The target is a restriction endonuclease from Actinomycetes.

Target sequence: MSRTTVLYDPDGHIEAELPLDRTTHQCLIKAVLAWKGDPGLQAADYHQIALQLTGAARSVATDVRRAAGRLPERRAARALAEYVLDDADQRLAAPLEGTAGCAQERARIVRSLYERLDRLTELAPAPAS

Starting binder sequence: SKQIEKLKKKFEKGGEEAFKDALEKILEVLEANPGLSPKEREKLFAKAAKKQFKRAERLAAAQ

A model of the two together, with the target as the first chain:
């Protein structure tokens, strides 16, 4: 096979530094958003990818909600986070379809949530667990 | 809200980051003005939104 196994982390360095779910989510987002037309997959494959990205979006939204909750209720950054969360919820309410478009829209939602999580984390880092 | 969606549409060509940056600045104006009625907050939002859009247009025209 090819030398494209860069996602492989045999020493566990990425896993030790980042949550496993985030590394997996970021790789999937990058691949899905790189599609430039018809990637030639079956509807069932698009459906499964969109389903995985939906789960990722809900997981990251939980983290965003928690991080925003550490800010005062009147803080602009918290209000922006609440907007981003509401927007994501509305977009996720669309039917889950076996199309490249649905998968890409879901990937954009997850990317948006991670971007918001990073901004919130810079303002109020999570306590060590 | 409907005001936020109108703002999003006006910033559509500037991209999602430009829209979120503008929205955050508007929310900071609201944060700095506590104690407003819902109508006063709505008017302040609209005023601040106009300023952000005019600023973006002026910067684009200066290029």
């Amino acid at each position: 096979m090819s030398r494209t196994t860069v996602l492989y982390d045999p020493d566990g360095h990425i896993e030790a530094e980042l949550p496993l779910d985030r590394t997996t989510h970021q790789c999937l987002i990058k691949a899905v958003l790189a599609w430039k037309g018809d990637p030639g997959l079956q509807a069932a494959d698009y459906h499964q990818i969109a389903l995985q990205l939906t789960g990722a979006a809900r997981s990251v939204a939980t983290d965003v909600r928690r991080a925003a909750g550490r800010l005062p209720e009147r803080r602009a950054a918290r209000a922006l986070a609440e907007y981003v969360l509401d927007d994501a919820d509305q977009r996720l309410a669309a039917p889950l379809e076996g199309t490249a478009g649905c998968a890409q829209e879901r990937a954009r939602i997850v990317r948006s949530l991670y971007e918001r999580l990073d901004r919130l984390t810079e303002l109020a880092p999570a306590p060590a667990s | 809200s409907k005001q936020i969606e109108k703002l999003k549409k006006k910033f559509e060509k500037g991209g999602e980051e430009a829209f979120k940056d503008a929205l955050e600045k508007i929310l900071e104006v609201l944060e700095a003005n506590p104690g407003l009625s819902p109508k006063e907050r709505e008017k302040l939002f609209a005023k601040a939104a106009k300023k952000q859009f005019k600023r973006a247009e002026r910067l684009a025209a200066a290029q």

All structures and binding outcomes here are computed predictions, with nothing measured in the laboratory.

## Trial 1: K8→D and E24→G

Problem: Binder K8, in helix 1, forms a salt bridge with target D87, while E24, in helix 2, rests against target L80. What happens with K8→D and E24→G?

Solution: Predicted binding is greatly reduced. The binder sits differently, and neither new residue keeps a consistent target contact. Aspartate may repel D87 and glycine may loosen the helix, but their effects cannot be separated.

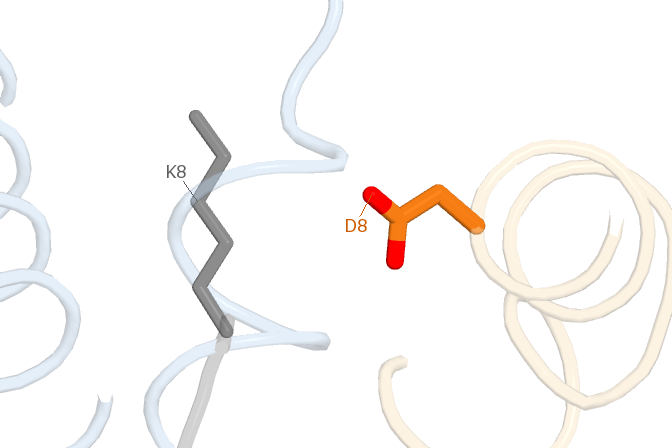
K8→D, with the old binder overlaid on the new pose, the old side chain gray, the new one orange, and no target residue (blue elsewhere) near enough to draw. Here and below, any dashes link polar atoms that lie close in one sampled model; the text counts only contacts that most of the models share.

## Trial 2: E31→D

Problem: Binder E31, in helix 2, forms a salt bridge with target R75 and hydrogen bonds with R74 and the A76 backbone. How does E31→D fare?

Solution: It scores far below the working design. The binder has no reliable placement. Aspartate keeps the charge, so glutamate's extra reach probably matters.

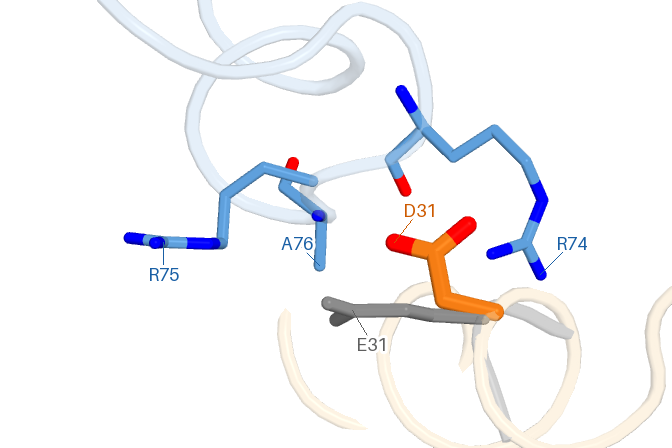
E31→D overlaid on the earlier pose, with target R74, R75 and A76.

## Trial 3: I4→F and E17→I

Problem: Binder I4, in helix 1, touches target Y83, and E17, in helix 2, lies near the similarly charged target E115. What do I4→F and E17→I do?

Solution: Predicted binding falls steeply, and the binder's position becomes uncertain. Any relief of charge repulsion may be outweighed by crowding at Y83 or the loss of a polar surface residue.

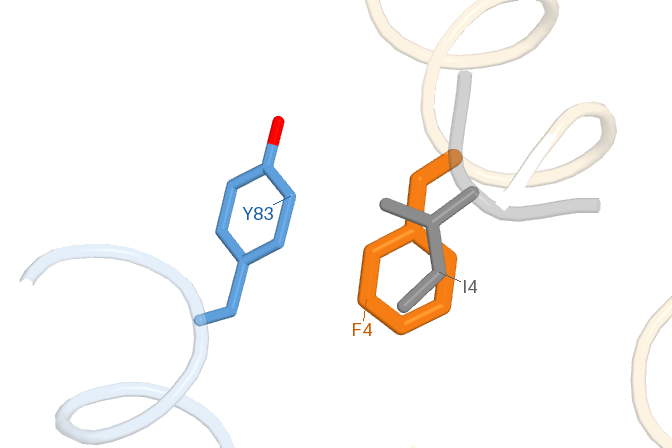
I4→F beside target Y83.

## Trial 4: L27→F

Problem: Binder L27, in helix 2, sits against target A76, A79 and L80. What follows from L27→F?

Solution: Predicted binding is improved, and the mutation joins the working design. F27 touches the same residues. The small alanines probably leave room for a ring that covers this nonpolar patch more fully.

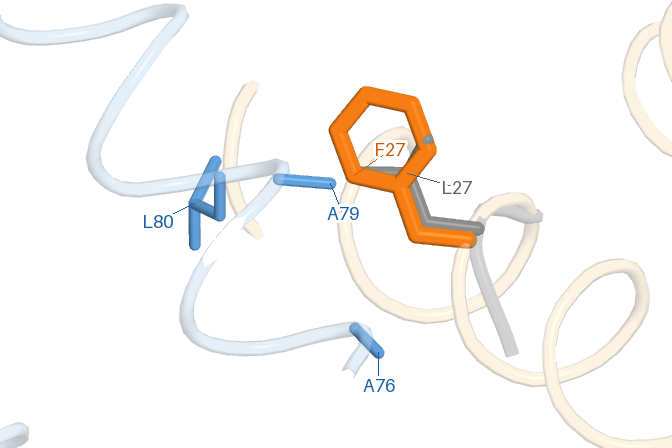
L27→F with target A76, A79 and L80.

## Trial 5: E16→L

Problem: Binder E16, in helix 2, forms a salt bridge with target R91 but also lies near the acidic D87. How does E16→L compare?

Solution: The variant scores far below the working design, with no dependable bound arrangement. Leucine cannot form salt bridges or side-chain hydrogen bonds, which may cost more than escaping D87's repulsion saves.

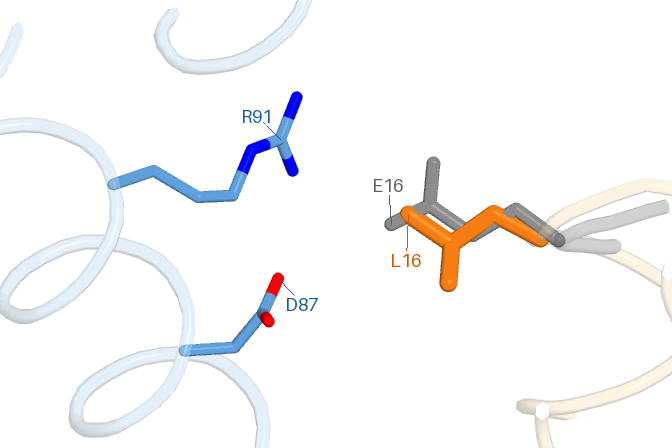
E16→L overlaid on the earlier pose, with target D87 and R91.

## Trial 6: E31→V and P34→A

Problem: Binder E31 pairs with target R75 and bonds to the A76 backbone, while binder loop residue P34 grazes target R74. What comes of E31→V with P34→A?

Solution: Predicted binding is sharply reduced, and the new contacts are unresolved. Valine's inability to replace glutamate's polar bonds is a plausible cause, though the loop mutation may contribute.

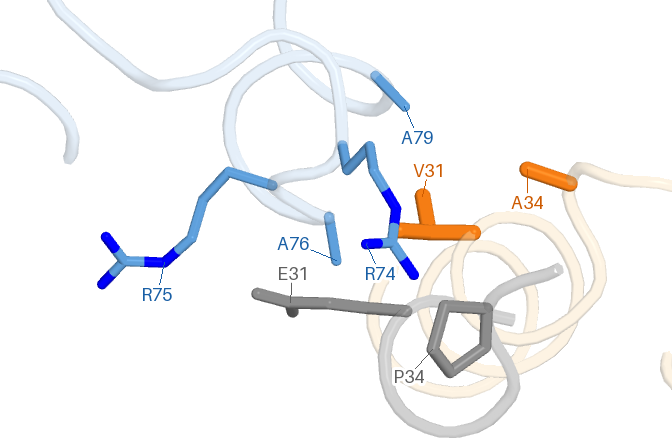
E31→V and P34→A with target R74, R75, A76 and A79.

## Trial 7: E16→H

Problem: Binder E16 still pairs with target R91, close to D87. What is the effect of E16→H?

Solution: It scores far below the working design, and the binder cannot be placed with confidence. Histidine is polar but mostly neutral, so this result and leucine's suggest that glutamate's charge or shape matters.

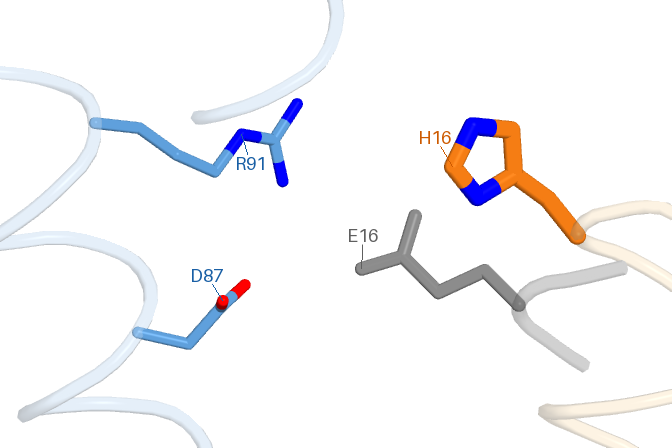
E16→H with target D87 and R91.

## Trial 8: E24→P

Problem: Binder E24 leans on target L80 from the middle of helix 2. What does E24→P do?

Solution: Predicted binding is heavily reduced, with no clear docking position. Proline lacks the backbone hydrogen that a helix needs and probably distorts the main binding helix. Glycine, tried here earlier, also favors helices poorly.

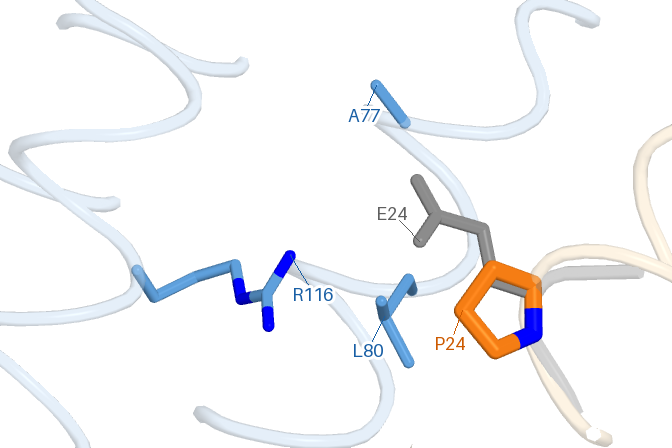
E24→P overlaid on the earlier pose, with target A77, L80 and R116.

## Trial 9: F27→V and E31→W

Problem: Binder F27 covers target A76, A79 and L80, and binder E31 engages R75 and the A76 backbone. How do F27→V and E31→W fare?

Solution: Together they score far below the working design. No trustworthy complex emerges. Valine probably covers less of the patch and tryptophan has no charge to offer R75, so either could be responsible.

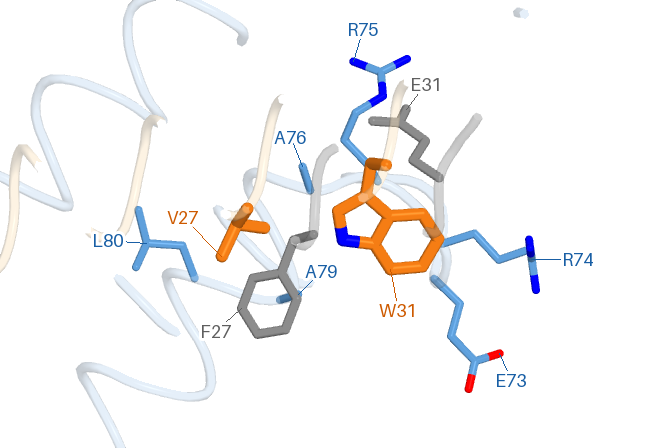
F27→V and E31→W with target residues including R75, A76, A79 and L80.

## Trial 10: P34→D

Problem: From the binder's loop, P34 only brushes target R74. What happens with P34→D?

Solution: Predicted binding is essentially unchanged, so the working design keeps proline. D34 lies against R74 and forms a salt bridge with it. Competition from water or a more flexible loop may offset that gain.

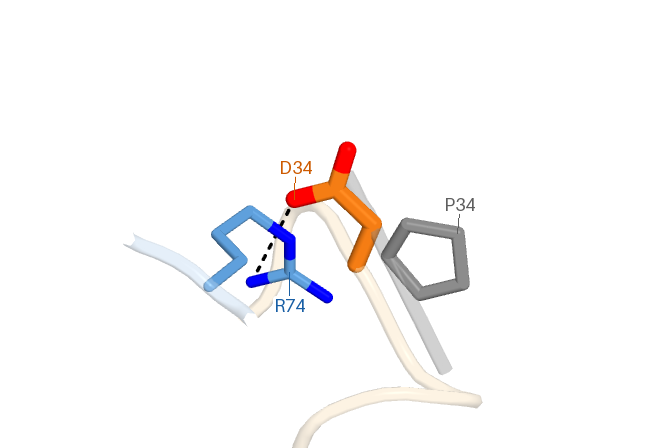
P34→D beside target R74.

## Trial 11: F19→V

Problem: Binder F19, in helix 2, rests against target Y83. How does F19→V compare?

Solution: It lands far below the working design, leaving the binding mode uncertain. Valine may be too short to reach Y83, and its branching is less suited to a helix.

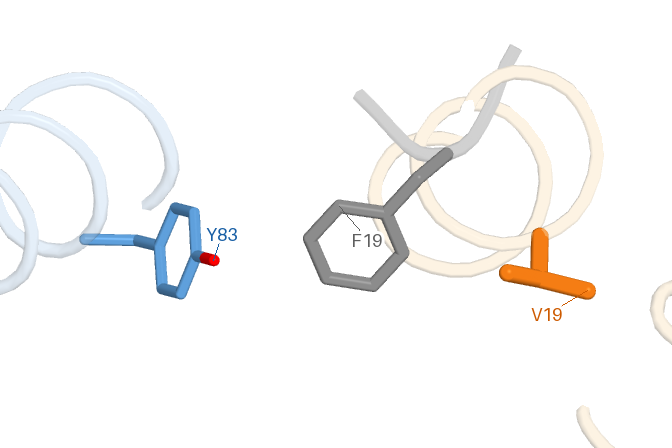
F19→V overlaid on the earlier pose, with target Y83.

## Trial 12: E31→M

Problem: Binder E31 lies along target R75, pairing with its charge and bonding to the A76 backbone. What follows from E31→M?

Solution: Predicted binding is greatly reduced, and no reliable contacts can be read. Methionine offers length without charge, and aspartate charge without length, so this site appears to need both.

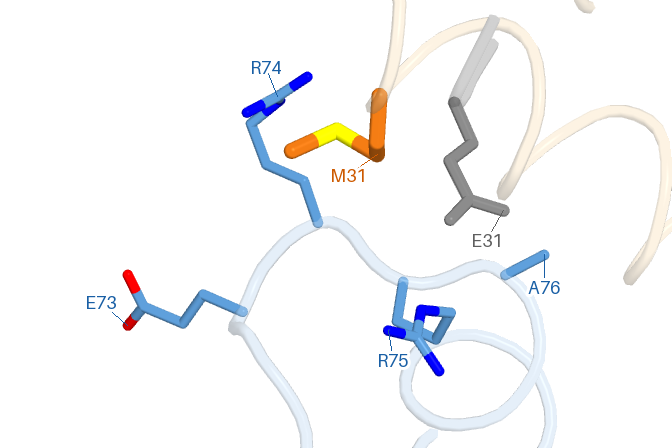
E31→M overlaid on the earlier pose, with target E73, R74, R75 and A76.

## Trial 13: A22→V and K25→D

Problem: Binder A22 and K25, both in helix 2, make no consistent target contact. What do A22→V and K25→D do?

Solution: The pair scores about level with the working design and is not kept. Neither new residue engages the target, which probably explains the tolerance.

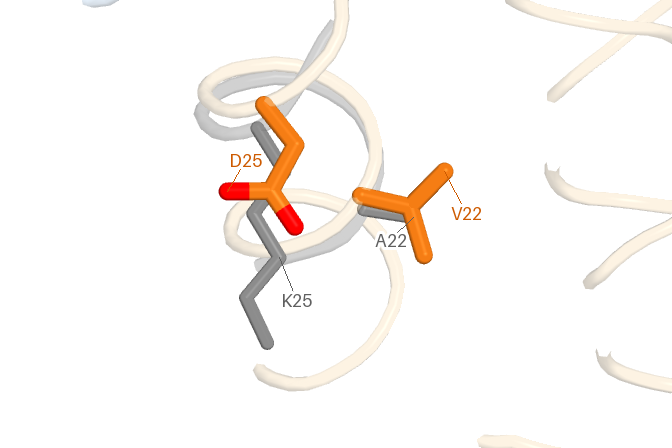
A22→V and K25→D, with no target residue near enough to draw.

## Trial 14: K20→Y

Problem: Binder K20, in helix 2, touches target V84. What is the effect of K20→Y?

Solution: Predicted binding is improved, and Y20 enters the working design. It contacts target L80 as well as V84, probably extending the nonpolar interface with its ring. Binder E24 also gains contact with target A76. Binder E16 leaves target D87 and R91 to hydrogen bond with S112, so the R91 salt bridge appears dispensable in this setting.

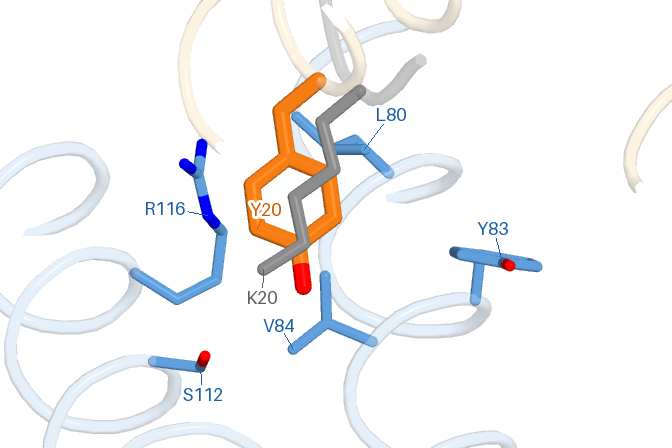
K20→Y with target L80, Y83, V84, S112 and R116.

## Trial 15: G14→L and E57→D

Problem: Binder G14, in helix 1, and E57, in helix 3, have no lasting contact with the target. What comes of G14→L with E57→D?

Solution: The variant scores above the working design, and both mutations are kept. Neither residue gains a steady contact, so the interface does not explain the result. Replacing glycine might stabilize helix 1, but neither mutation is tested alone.

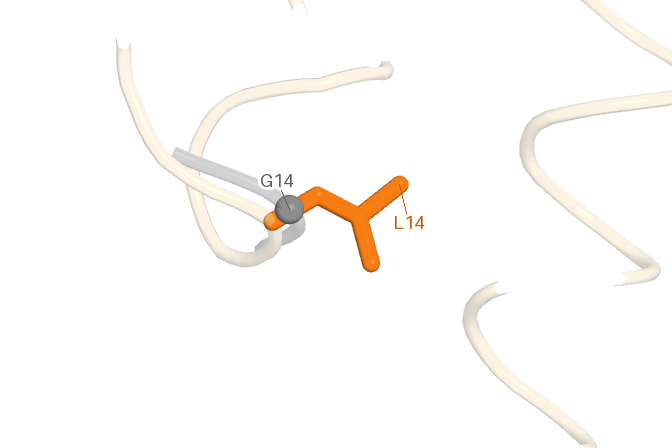
G14→L, with no target residue near enough to draw.

## Trial 16: F27→L

Problem: Binder F27 lies over target A76, A79 and L80. With Y20, L14 and D57 now in the binder, how does F27→L fare?

Solution: Predicted binding is reduced, so F27 stays. Leucine touches the same patch, but binder L30 loses its backbone hydrogen bond to target R74, and binder E16 again approaches target D87. The larger ring probably seats the helix better.

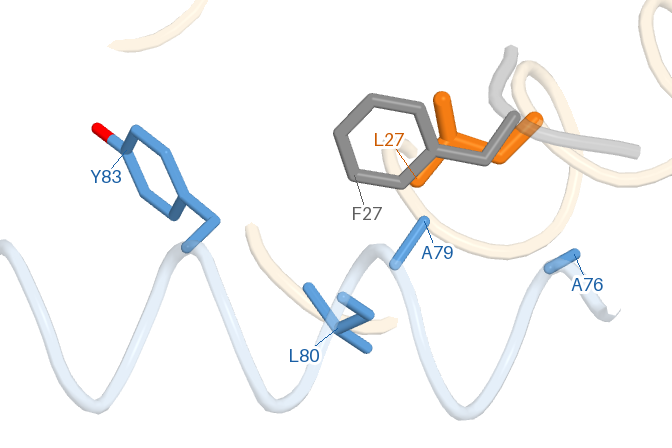
F27→L with target A76, A79, L80 and Y83.

## The resulting design

The best design carries G14→L, K20→Y, L27→F and E57→D, and its predicted binding is greatly improved over the start.

Final binder sequence: SKQIEKLKKKFEKLGEEAFYDALEKIFEVLEANPGLSPKEREKLFAKAAKKQFKRADRLAAAQ

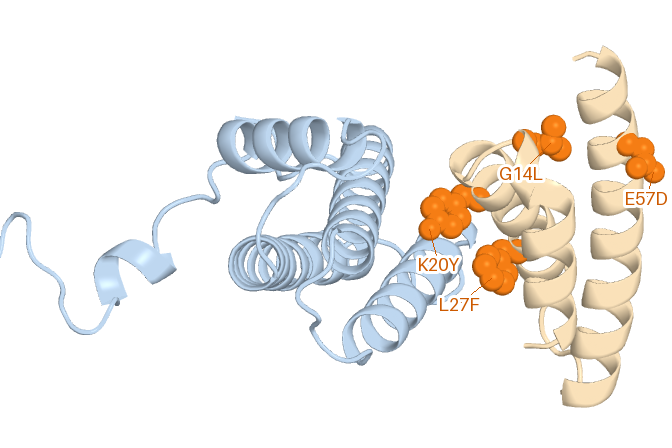
The final complex, with the target pale blue, the binder pale orange and the mutated side chains as orange spheres.

The predictions favor a binder whose helix 2 lays large hydrophobic side chains along target A76, A79, L80, Y83 and V84. Aromatic rings are preferred at binder positions 19, 20 and 27, with L23 and I4 adding nonpolar contact.

Polar residues flank this strip. Binder position 31 favors glutamate, whose length and charge suit target R75 and the A76 backbone. Binder position 16 also favors glutamate, which ends up bonded to target S112. Binder K8 and E17 pair with target D87 and R116 respectively, though neither is tested alone.

The predictions argue against shrinking the aromatic residues, replacing E16 with a neutral residue, shortening or neutralizing E31, and putting helix breakers into helix 2.